Reshaping a nanobody against an SHSP domain protein

We start with a nanobody of 124 residues that lays all three of its binding loops, the CDRs, against a largely beta-stranded face of an SHSP domain-containing protein from Candidatus Methanomassiliicoccus intestinalis. Every structure and outcome here comes from computation, and no affinity has been measured.

The target sequence: MMNEYEVDTVQEREQYKIQIKLPGVDAGDIALEATDAGFCISIGDNSQCFILSHSVDVDNSRAAFDGETLYLEMPIKFPIHGKRLNISSGCLDMGEGKHSCV

The starting nanobody: QVQLVESGGGLVQAGDSLRVSCAGSGFTDIIPYAGWFRQAPGKEREFVASINFAGRPFYADSVRGRFTISRDNAESMMYLQMNSLKPEDTAVYYCAALVENGGTYNDPNDYAYWGQGTQVTVSS

A model of the two together, with the target as the first chain:
Amino acid sequence: MMNEYEVDTVQEREQYKIQIKLPGVDAGDIALEATDAGFCISIGDNSQCFILSHSVDVDNSRAAFDGETLYLEMPIKFPIHGKRLNISSGCLDMGEGKHSCV
Amino acid sequence: QVQLVESGGGLVQAGDSLRVSCAGSGFTDIIPYAGWFRQAPGKEREFVASINFAGRPFYADSVRGRFTISRDNAESMMYLQMNSLKPEDTAVYYCAALVENGGTYNDPNDYAYWGQGTQVTVSS
């Protein structure tokens, strides 16, 4: 008999917020494993894994269980940062005596 | 294109050990699970072992304590060390990859990619 857990993942600018509804599950039966790539949740013989599209900072991730819902917050390791690049007139050194000119 | 290729099958005596290997290629992302299934003649394909992307192994009850799954991410290899082999372990062994989030590690229907299989025969 397969148990399907409702997993809701919301990506914010700097973190993922994840809610997993676990009705009737004791906190001591929950195993939560994570890497920079995502997380796995296991309860008894049931285990499911979720790969996230952005790398996360596992060391600063947090998990809390209120008796019904498991809350997981995983900071994004490399949040988007933008900078306007200067465009120089002239050539770029391509090495080995080759140049790219604009 | 994703490809999985098994190797290392063969004929052994009961009580012997054997290691089968799975070489993967063509994956562009980390996958939730990689695993081994087996099929004996006249039987349905059954779960043997799986390993999640964090490195935790899972085993069928019939092989727990005798078989060990491992992988080498740097070489894109997965291994199944089979100790204390029994005639009941005779089967074609398949490696498989589960790529969908939320998939069930012991359900063959959730695995999208399969190797060709390698025969393991254990004689009395």
């Amino acid at each position: 008999m397969m148990n399907e857990y409702e997993v809701d993942t919301v990506q914010e600018r700097e973190q993922y917020k994840i809610q997993i509804k676990l009705p009737g599950v004791d906190a001591g039966d929950i195993a939560l494993e994570a890497t920079d790539a995502g997380f796995c949740i296991s309860i008894g013989d049931n285990s499911q894994c979720f790969i996230l599209s952005h790398s996360v900072d596992v060391d600063n991730s947090r998990a809390a269980f209120d008796g019904e819902t498991l809350y997981l917050e995983m900071p994004i390791k490399f949040p988007i940062h933008g900078k306007r690049l200067n465009i120089s007139s002239g050539c770029l050194d391509m090495g080995e005596g080759k140049h790219s000119c604009v | 294109q994703v490809q999985l290729v098994e190797s290392g099958g063969g004929l052994v005596q009961a009580g012997d050990s054997l290691r089968v290997s799975c070489a993967g290629s063509g994956f562009t992302d980390i996958i939730p699970y990689a695993g081994w299934f087996r099929q004996a003649p006249g039987k349905e394909r059954e779960f043997v072992a799986s390993i999640n992307f964090a490195g935790r192994p899972f085993y069928a009850d019939s092989v727990r304590g005798r078989f060990t799954i491992s992988r080498d991410n740097a070489e894109s290899m997965m291994y199944l060390q089979m100790n204390s082999l029994k005639p009941e372990d005779t089967a074609v062994y398949y490696c498989a990859a589960l790529v969908e989030n939320g998939g069930t590690y012991n359900d063959p229907n959730d695995y999208a990619y399969w190797g060709q299989g390698t025969q393991v025969t254990v004689s009395s």

Numbering runs sequentially along each chain and follows no antibody scheme. In CDR3, the nanobody's Asn101 and Gly102 hydrogen-bond along the target strand from Gln48 to Ile51, and CDR1 meets the same strand. In CDR2, Phe53 rests on a patch around the target's Cys40, while Arg56 forms a salt bridge with the target's Glu33. Each trial mutates the nanobody and is compared with the parent sequence, the best design so far.

We begin with Tyr105→Phe in CDR3. The tyrosine lies against the target's Ser47 and hydrogen-bonds to the backbone of Asp45. The mutation is expected to leave the nanobody far less able to bind, and we keep the parent sequence. No reliable binding pose emerges. Since only a hydroxyl is removed, its bond to the target's backbone probably matters.

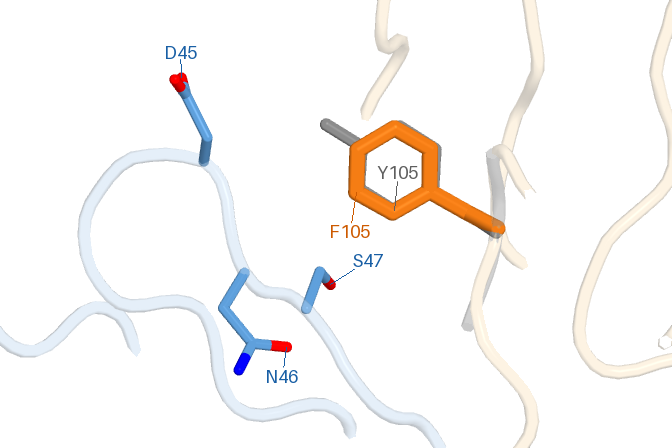
Tyr105→Phe beside the target's Asp45, Asn46 and Ser47, with the old side chain gray, the new one orange and target residues blue. Here and below, any dashes link polar atoms that lie close in one sampled model; only those that persist from model to model count as bonds in the text.

Next is Gly103→Leu, at a CDR3 position that only grazes the target's Ser47 and Gln48. This variant is predicted to bind more avidly and becomes the parent sequence. Leucine is just as peripheral, so its own contacts do not explain the gain. Elsewhere, the nanobody's Ile30 reaches the target's Ala37, and its Tyr105 and Asn106 reach the target's Met2. Replacing a flexible glycine may help settle the loop.

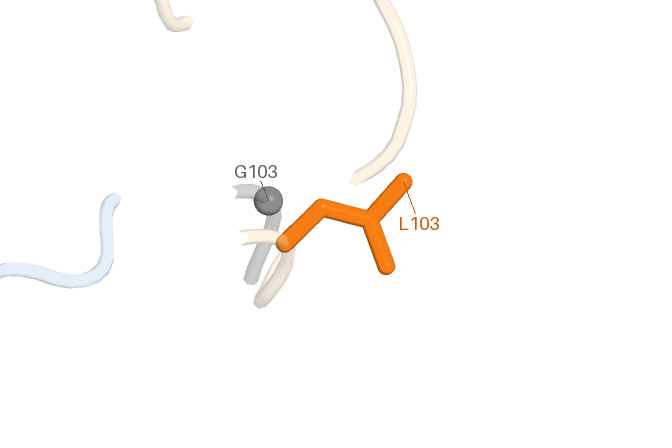
Gly103→Leu, with no target residue close enough to be drawn.

Now we pair Pro32→Ala with Tyr33→Phe in CDR1. The proline touches the target's Ile51; the tyrosine leans on Cys49 and hydrogen-bonds to Ser47. The predicted bottom line is improved binding, and both mutations carry forward. Ala32 makes only glancing contact, and Phe33 sits against the target's Ser47 and Cys49. The nanobody's Asn52 now bonds to Ser47, perhaps making up for the missing hydroxyl, though neither mutation can be credited alone.

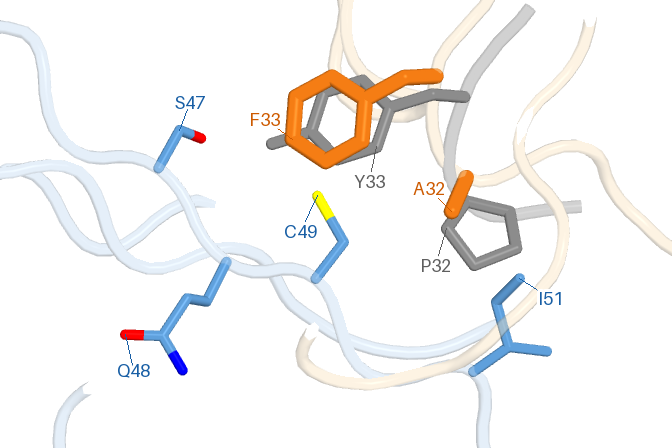
Tyr33→Phe and Pro32→Ala near the target's Ser47, Gln48, Cys49 and Ile51.

Trial 4 combines Ile31→Trp, Asn52→Gln and Tyr105→Ser, one in each loop. On the target, the isoleucine brushes Ile51, the asparagine meets Cys40, Cys49 and Ser47, and the tyrosine contacts Met2, Asp45 and Ser47. The set is predicted to be strongly detrimental to binding and is dropped. The complex has no dependable model. Glutamine may be too long for its site, or serine too short to reach the target's backbone.

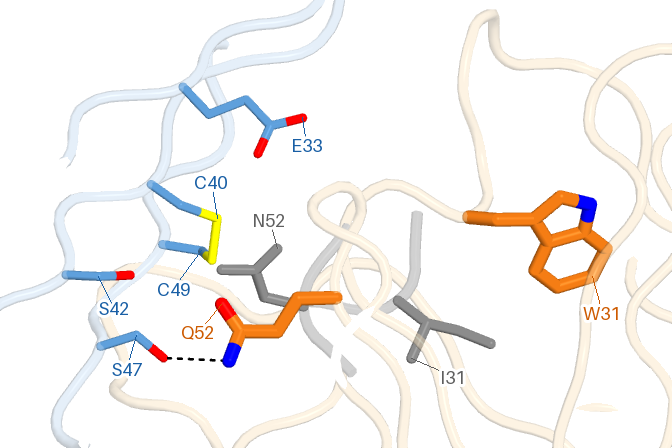
Asn52→Gln and Ile31→Trp, with the target's Glu33, Cys40, Ser42, Ser47 and Cys49.

We return to CDR3 with Leu103→Asp. The leucine lightly touches the target's Glu4, Ser47 and Gln48. The mutation is expected to leave the nanobody less able to bind, so leucine stays. Aspartate keeps only the faint contacts with Ser47 and Gln48. A plausible reason for the loss is that its negative charge is unwelcome near the target's Glu4.

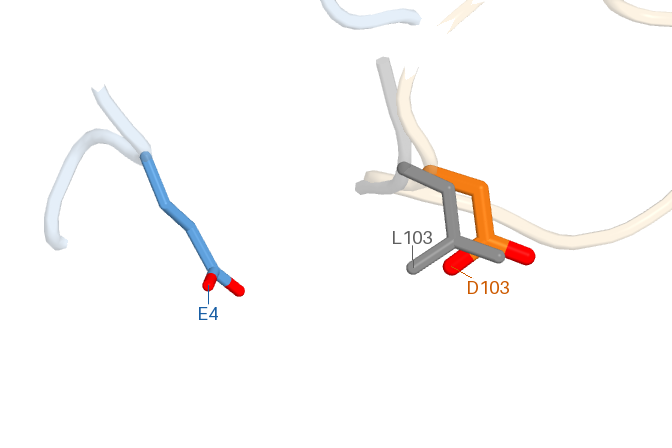
Leu103→Asp with the target's Glu4.

Trial 6 brings together Ile31→Val, Phe33→Thr and Thr104→Arg. The old residues respectively skim the target's Ile51, cover Ser47 and Cys49, and touch Met2. This variant is predicted to bind far less avidly than the parent sequence, which we retain. Its placement on the target is uncertain. Losing the aromatic ring at position 33 is one candidate cause, and fitting in a long, charged arginine is another.

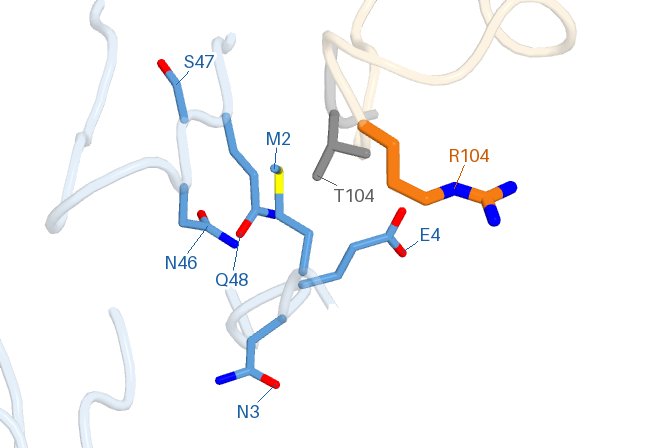
Thr104→Arg, laid onto the parent's pose, near the target's Met2 to Glu4 and Asn46 to Gln48.

Consider Gly102→Asp. This CDR3 glycine uses its backbone to hydrogen-bond with the target's Gln48 and with the backbone of Cys49. The bottom line, as modelled, is much poorer binding, and glycine stays. Aspartate loses both bonds and finds the target's Asn3 instead, while the nanobody's Thr104 and Tyr105 let go of the target's Met2. The close approach of the two backbones probably leaves little room for a side chain.

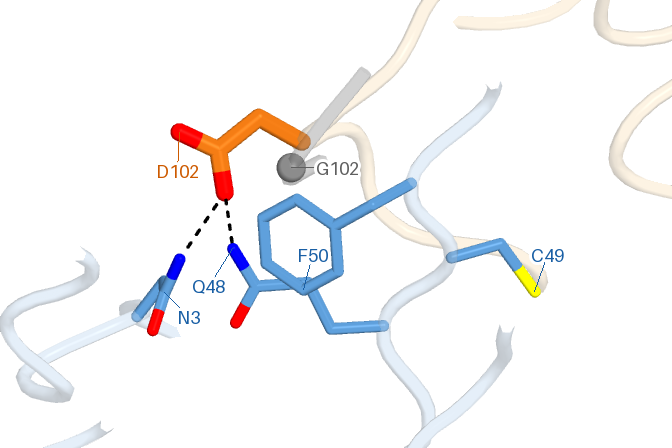
Gly102→Asp with the target's Asn3, Gln48, Cys49 and Phe50.

Next door we try Asn101→Asp. The asparagine rests against the target's Phe50 and Ile51 and hydrogen-bonds to the Ile51 backbone. The change is predicted to be detrimental to binding and is not kept. Aspartate makes the same contacts, so they do not account for the result. Holding a charge against two hydrophobic residues may cost more than holding a neutral amide there.

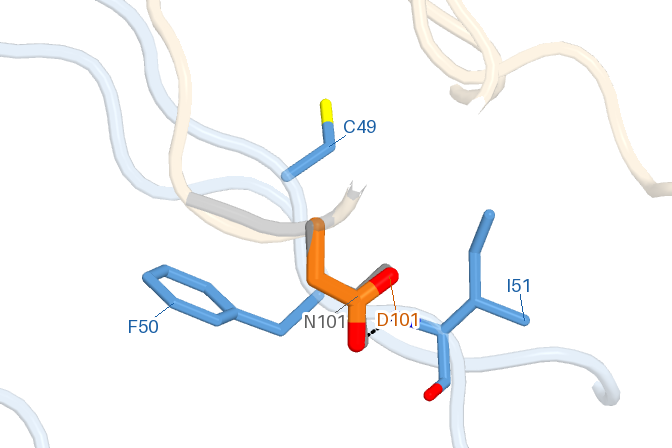
Asn101→Asp with the target's Cys49, Phe50 and Ile51.

In CDR2, Arg56→Ser replaces the salt-bridge partner of the target's Glu33. The variant is expected to be much less able to bind, and we keep arginine. Serine still hydrogen-bonds to Glu33, but the charge pairing is gone. The nanobody's Asn52 also loses its bond to the target's Ser47, and its Phe58 leaves the target's Ser42. The long, positive side chain seems to anchor this side of the interface.

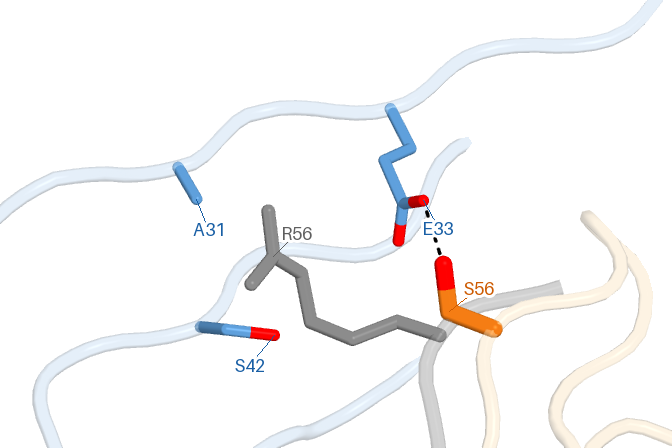
Arg56→Ser with the target's Ala31, Glu33 and Ser42.

Trial 10 combines Phe33→Thr, Asn101→Tyr and Asn106→Gly. On the target, the phenylalanine contacts Ser47 and Cys49, the first asparagine Phe50 and Ile51, and the second Met2. The variant is predicted to bind far less avidly, and the parent sequence stands. No trustworthy pose is found. Threonine at 33 again accompanies a large loss, but a bulky tyrosine or a loosened CDR3 could equally be responsible.

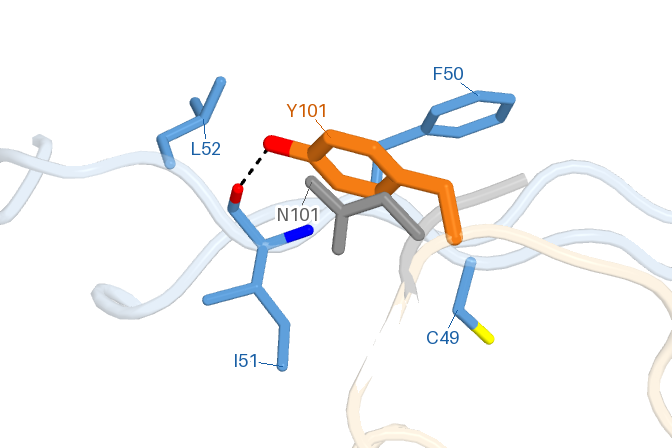
Asn101→Tyr with the target's Cys49, Phe50, Ile51 and Leu52.

Now take Ile30→Gln with Phe53→Ile. The isoleucine, in CDR1, touches the target's Ile51, while the phenylalanine spreads over Thr35, Ala37 to Cys40, Cys49 and Ile51. The computed bottom line is much poorer binding, and neither mutation is retained. The nanobody cannot be placed reliably. Together, a polar residue and a smaller, branched one probably leave this largely nonpolar patch poorly covered.

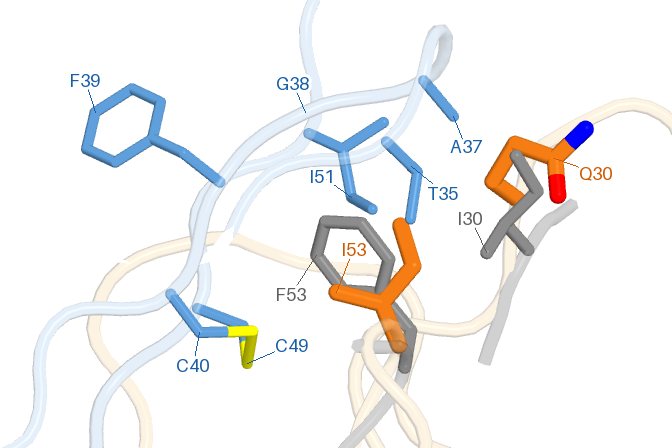
Phe53→Ile and Ile30→Gln with target residues including Phe39, Cys40, Cys49 and Ile51.

Trial 12 makes Phe33→Trp, Asn52→Met and Thr104→Asp. The phenylalanine and asparagine both contact the target's Ser47 and Cys49, the asparagine also meets Cys40, and the threonine touches Met2. These mutations are predicted to be highly detrimental to binding and are set aside. There is no convincing pose to inspect. Two larger side chains may crowd the same spot, and methionine cannot supply asparagine's hydrogen bond.

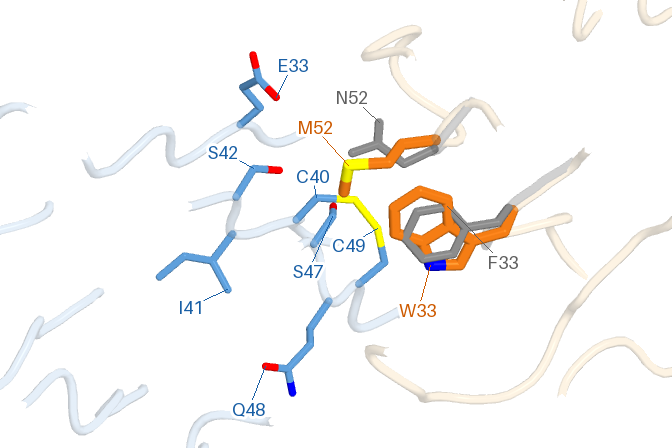
Asn52→Met and Phe33→Trp, laid onto the parent's pose, with target residues including Cys40, Ser47 and Cys49.

We then pair Phe33→Leu with Tyr105→His. The phenylalanine covers the target's Ser47 and Cys49; the tyrosine touches Met2, Asp45 and Ser47 and bonds to the Asp45 backbone. The pair is expected to leave the nanobody far less able to bind, so we discard it. Histidine preserves that bond but loses the target's Met2 and Ser47. Leucine makes no lasting contact, and the nanobody's Gly102 loses its bond to the target's Gln48. The hold on this strand appears to loosen, through either mutation or both.

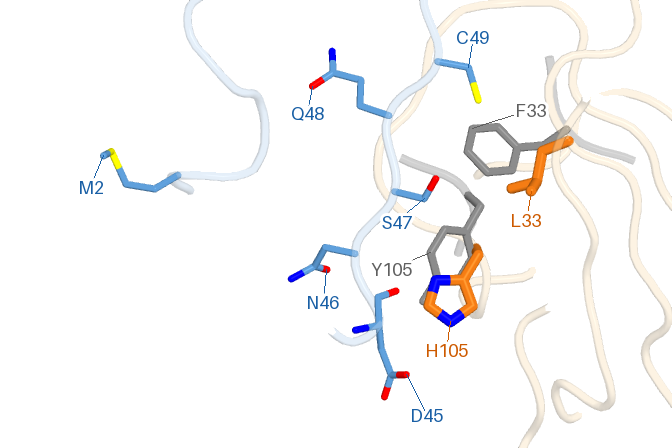
Tyr105→His and Phe33→Leu with the target's Met2 and Asp45 to Cys49.

Trial 14 joins Phe58→Met to Asn101→Ser. The phenylalanine, in CDR2, lies across the target's Ser42, Asp45 and Ser47, and the asparagine against Phe50 and Ile51. This variant is predicted to bind less avidly, and the parent sequence remains. Methionine reaches only the target's Ser47. Serine keeps Phe50 and the backbone bond but otherwise draws away from Ile51. Reduced coverage at the two sites may explain the loss.

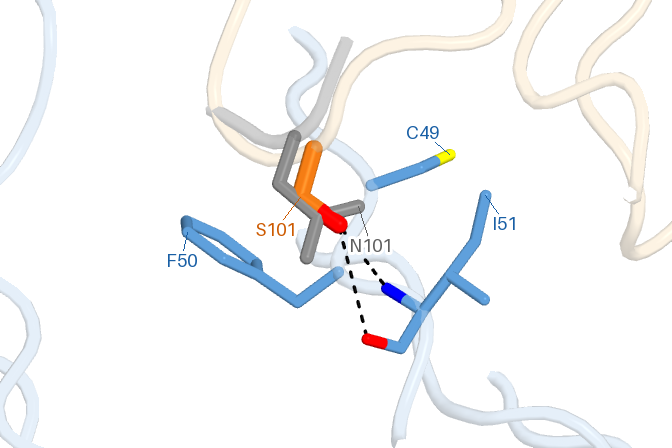
Asn101→Ser with the target's Cys49, Phe50 and Ile51.

Next come Arg56→Ile, Asn101→Val and Tyr105→Leu. The old residues supply the salt bridge to the target's Glu33 and hydrogen bonds to the backbone at Ile51 and Asp45. The predicted bottom line is far poorer binding, and we keep none of them. The modelled complex is unreliable. The likely reason is that hydrocarbon side chains cannot replace these polar links, although their separate costs are unknown.

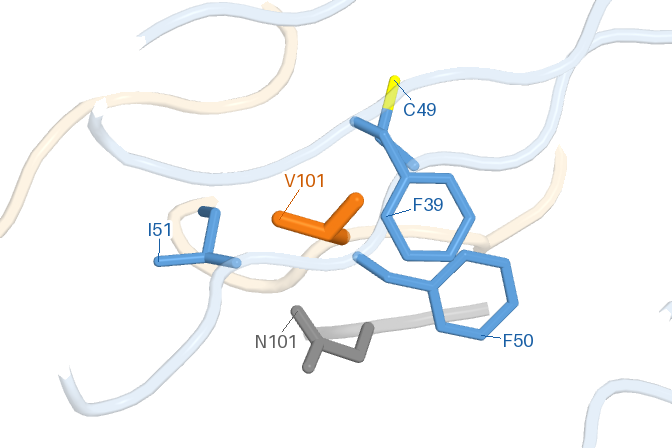
Asn101→Val, laid onto the parent's pose, with the target's Phe39, Cys49, Phe50 and Ile51.

Trial 16 combines Ala34→Met, Ala54→Ile and Tyr105→Asn. Ala34, in CDR1, has no consistent target contact, and Ala54, in CDR2, touches the target's Glu33. The tyrosine again contacts the target's Met2, Asp45 and Ser47. The combination is predicted to be beneficial for binding, and all three carry forward. Met34 still makes no regular contact. Ile54 extends over the target's Glu33, Ala34, Thr35 and Cys40, while the nanobody's Phe53 gives up the target's Thr35 and Ala37. Asn105 hydrogen-bonds to the target's backbone at both Asp45 and Ser47, and its neighbor Asn106 bonds to the target's Asn46, although the nanobody's Asn52 loses its bond to Ser47. Wider nonpolar coverage and new backbone bonds could both contribute, but we cannot separate them.

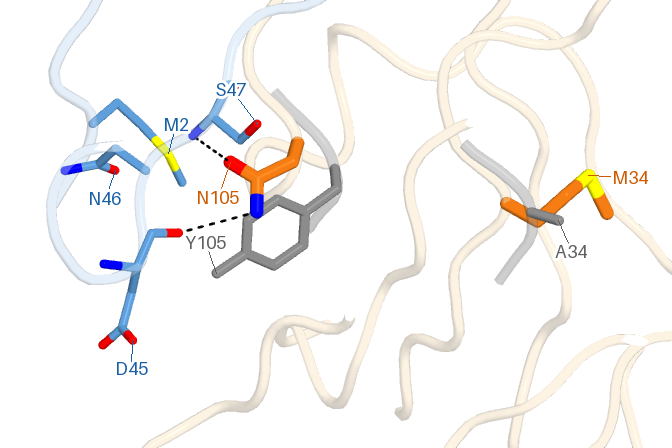
Tyr105→Asn and Ala34→Met with the target's Met2, Asp45, Asn46 and Ser47.

That variant is the best overall, with a confidently modelled interface and far better predicted binding than the start. It carries Pro32→Ala, Tyr33→Phe, Ala34→Met, Ala54→Ile, Gly103→Leu and Tyr105→Asn.

The final sequence: QVQLVESGGGLVQAGDSLRVSCAGSGFTDIIAFMGWFRQAPGKEREFVASINFIGRPFYADSVRGRFTISRDNAESMMYLQMNSLKPEDTAVYYCAALVENGLTNNDPNDYAYWGQGTQVTVSS

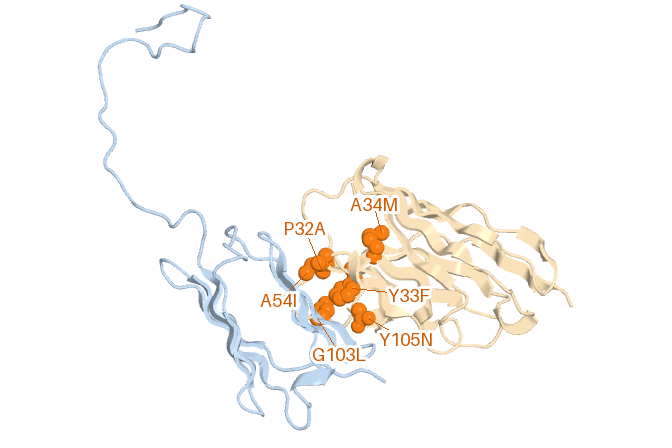
The whole final complex, with the target pale blue, the nanobody pale orange and side chains that differ from the start as orange spheres.

So what does this target want? The predictions favor a binder that follows its Asp45 to Ile51 stretch closely, with a neutral amide at nanobody position 101, glycine at 102 and a polar group at 105 that reaches the target's backbone. Asparagine fills that last role in the best design, so a ring is not required. They also favor arginine at 56, facing the target's Glu33, and leucine at 103. The surface around the target's Cys40, Cys49 and Ile51 appears to suit the nanobody's Ile30, Phe33, Phe53 and Ile54 around a compact Asn52, with Phe58 alongside, though that evidence comes from combined mutations. The predictions argue against aspartate at 101, 102 or 103, against removing the positive charge at 56, and against a purely nonpolar side chain at 105.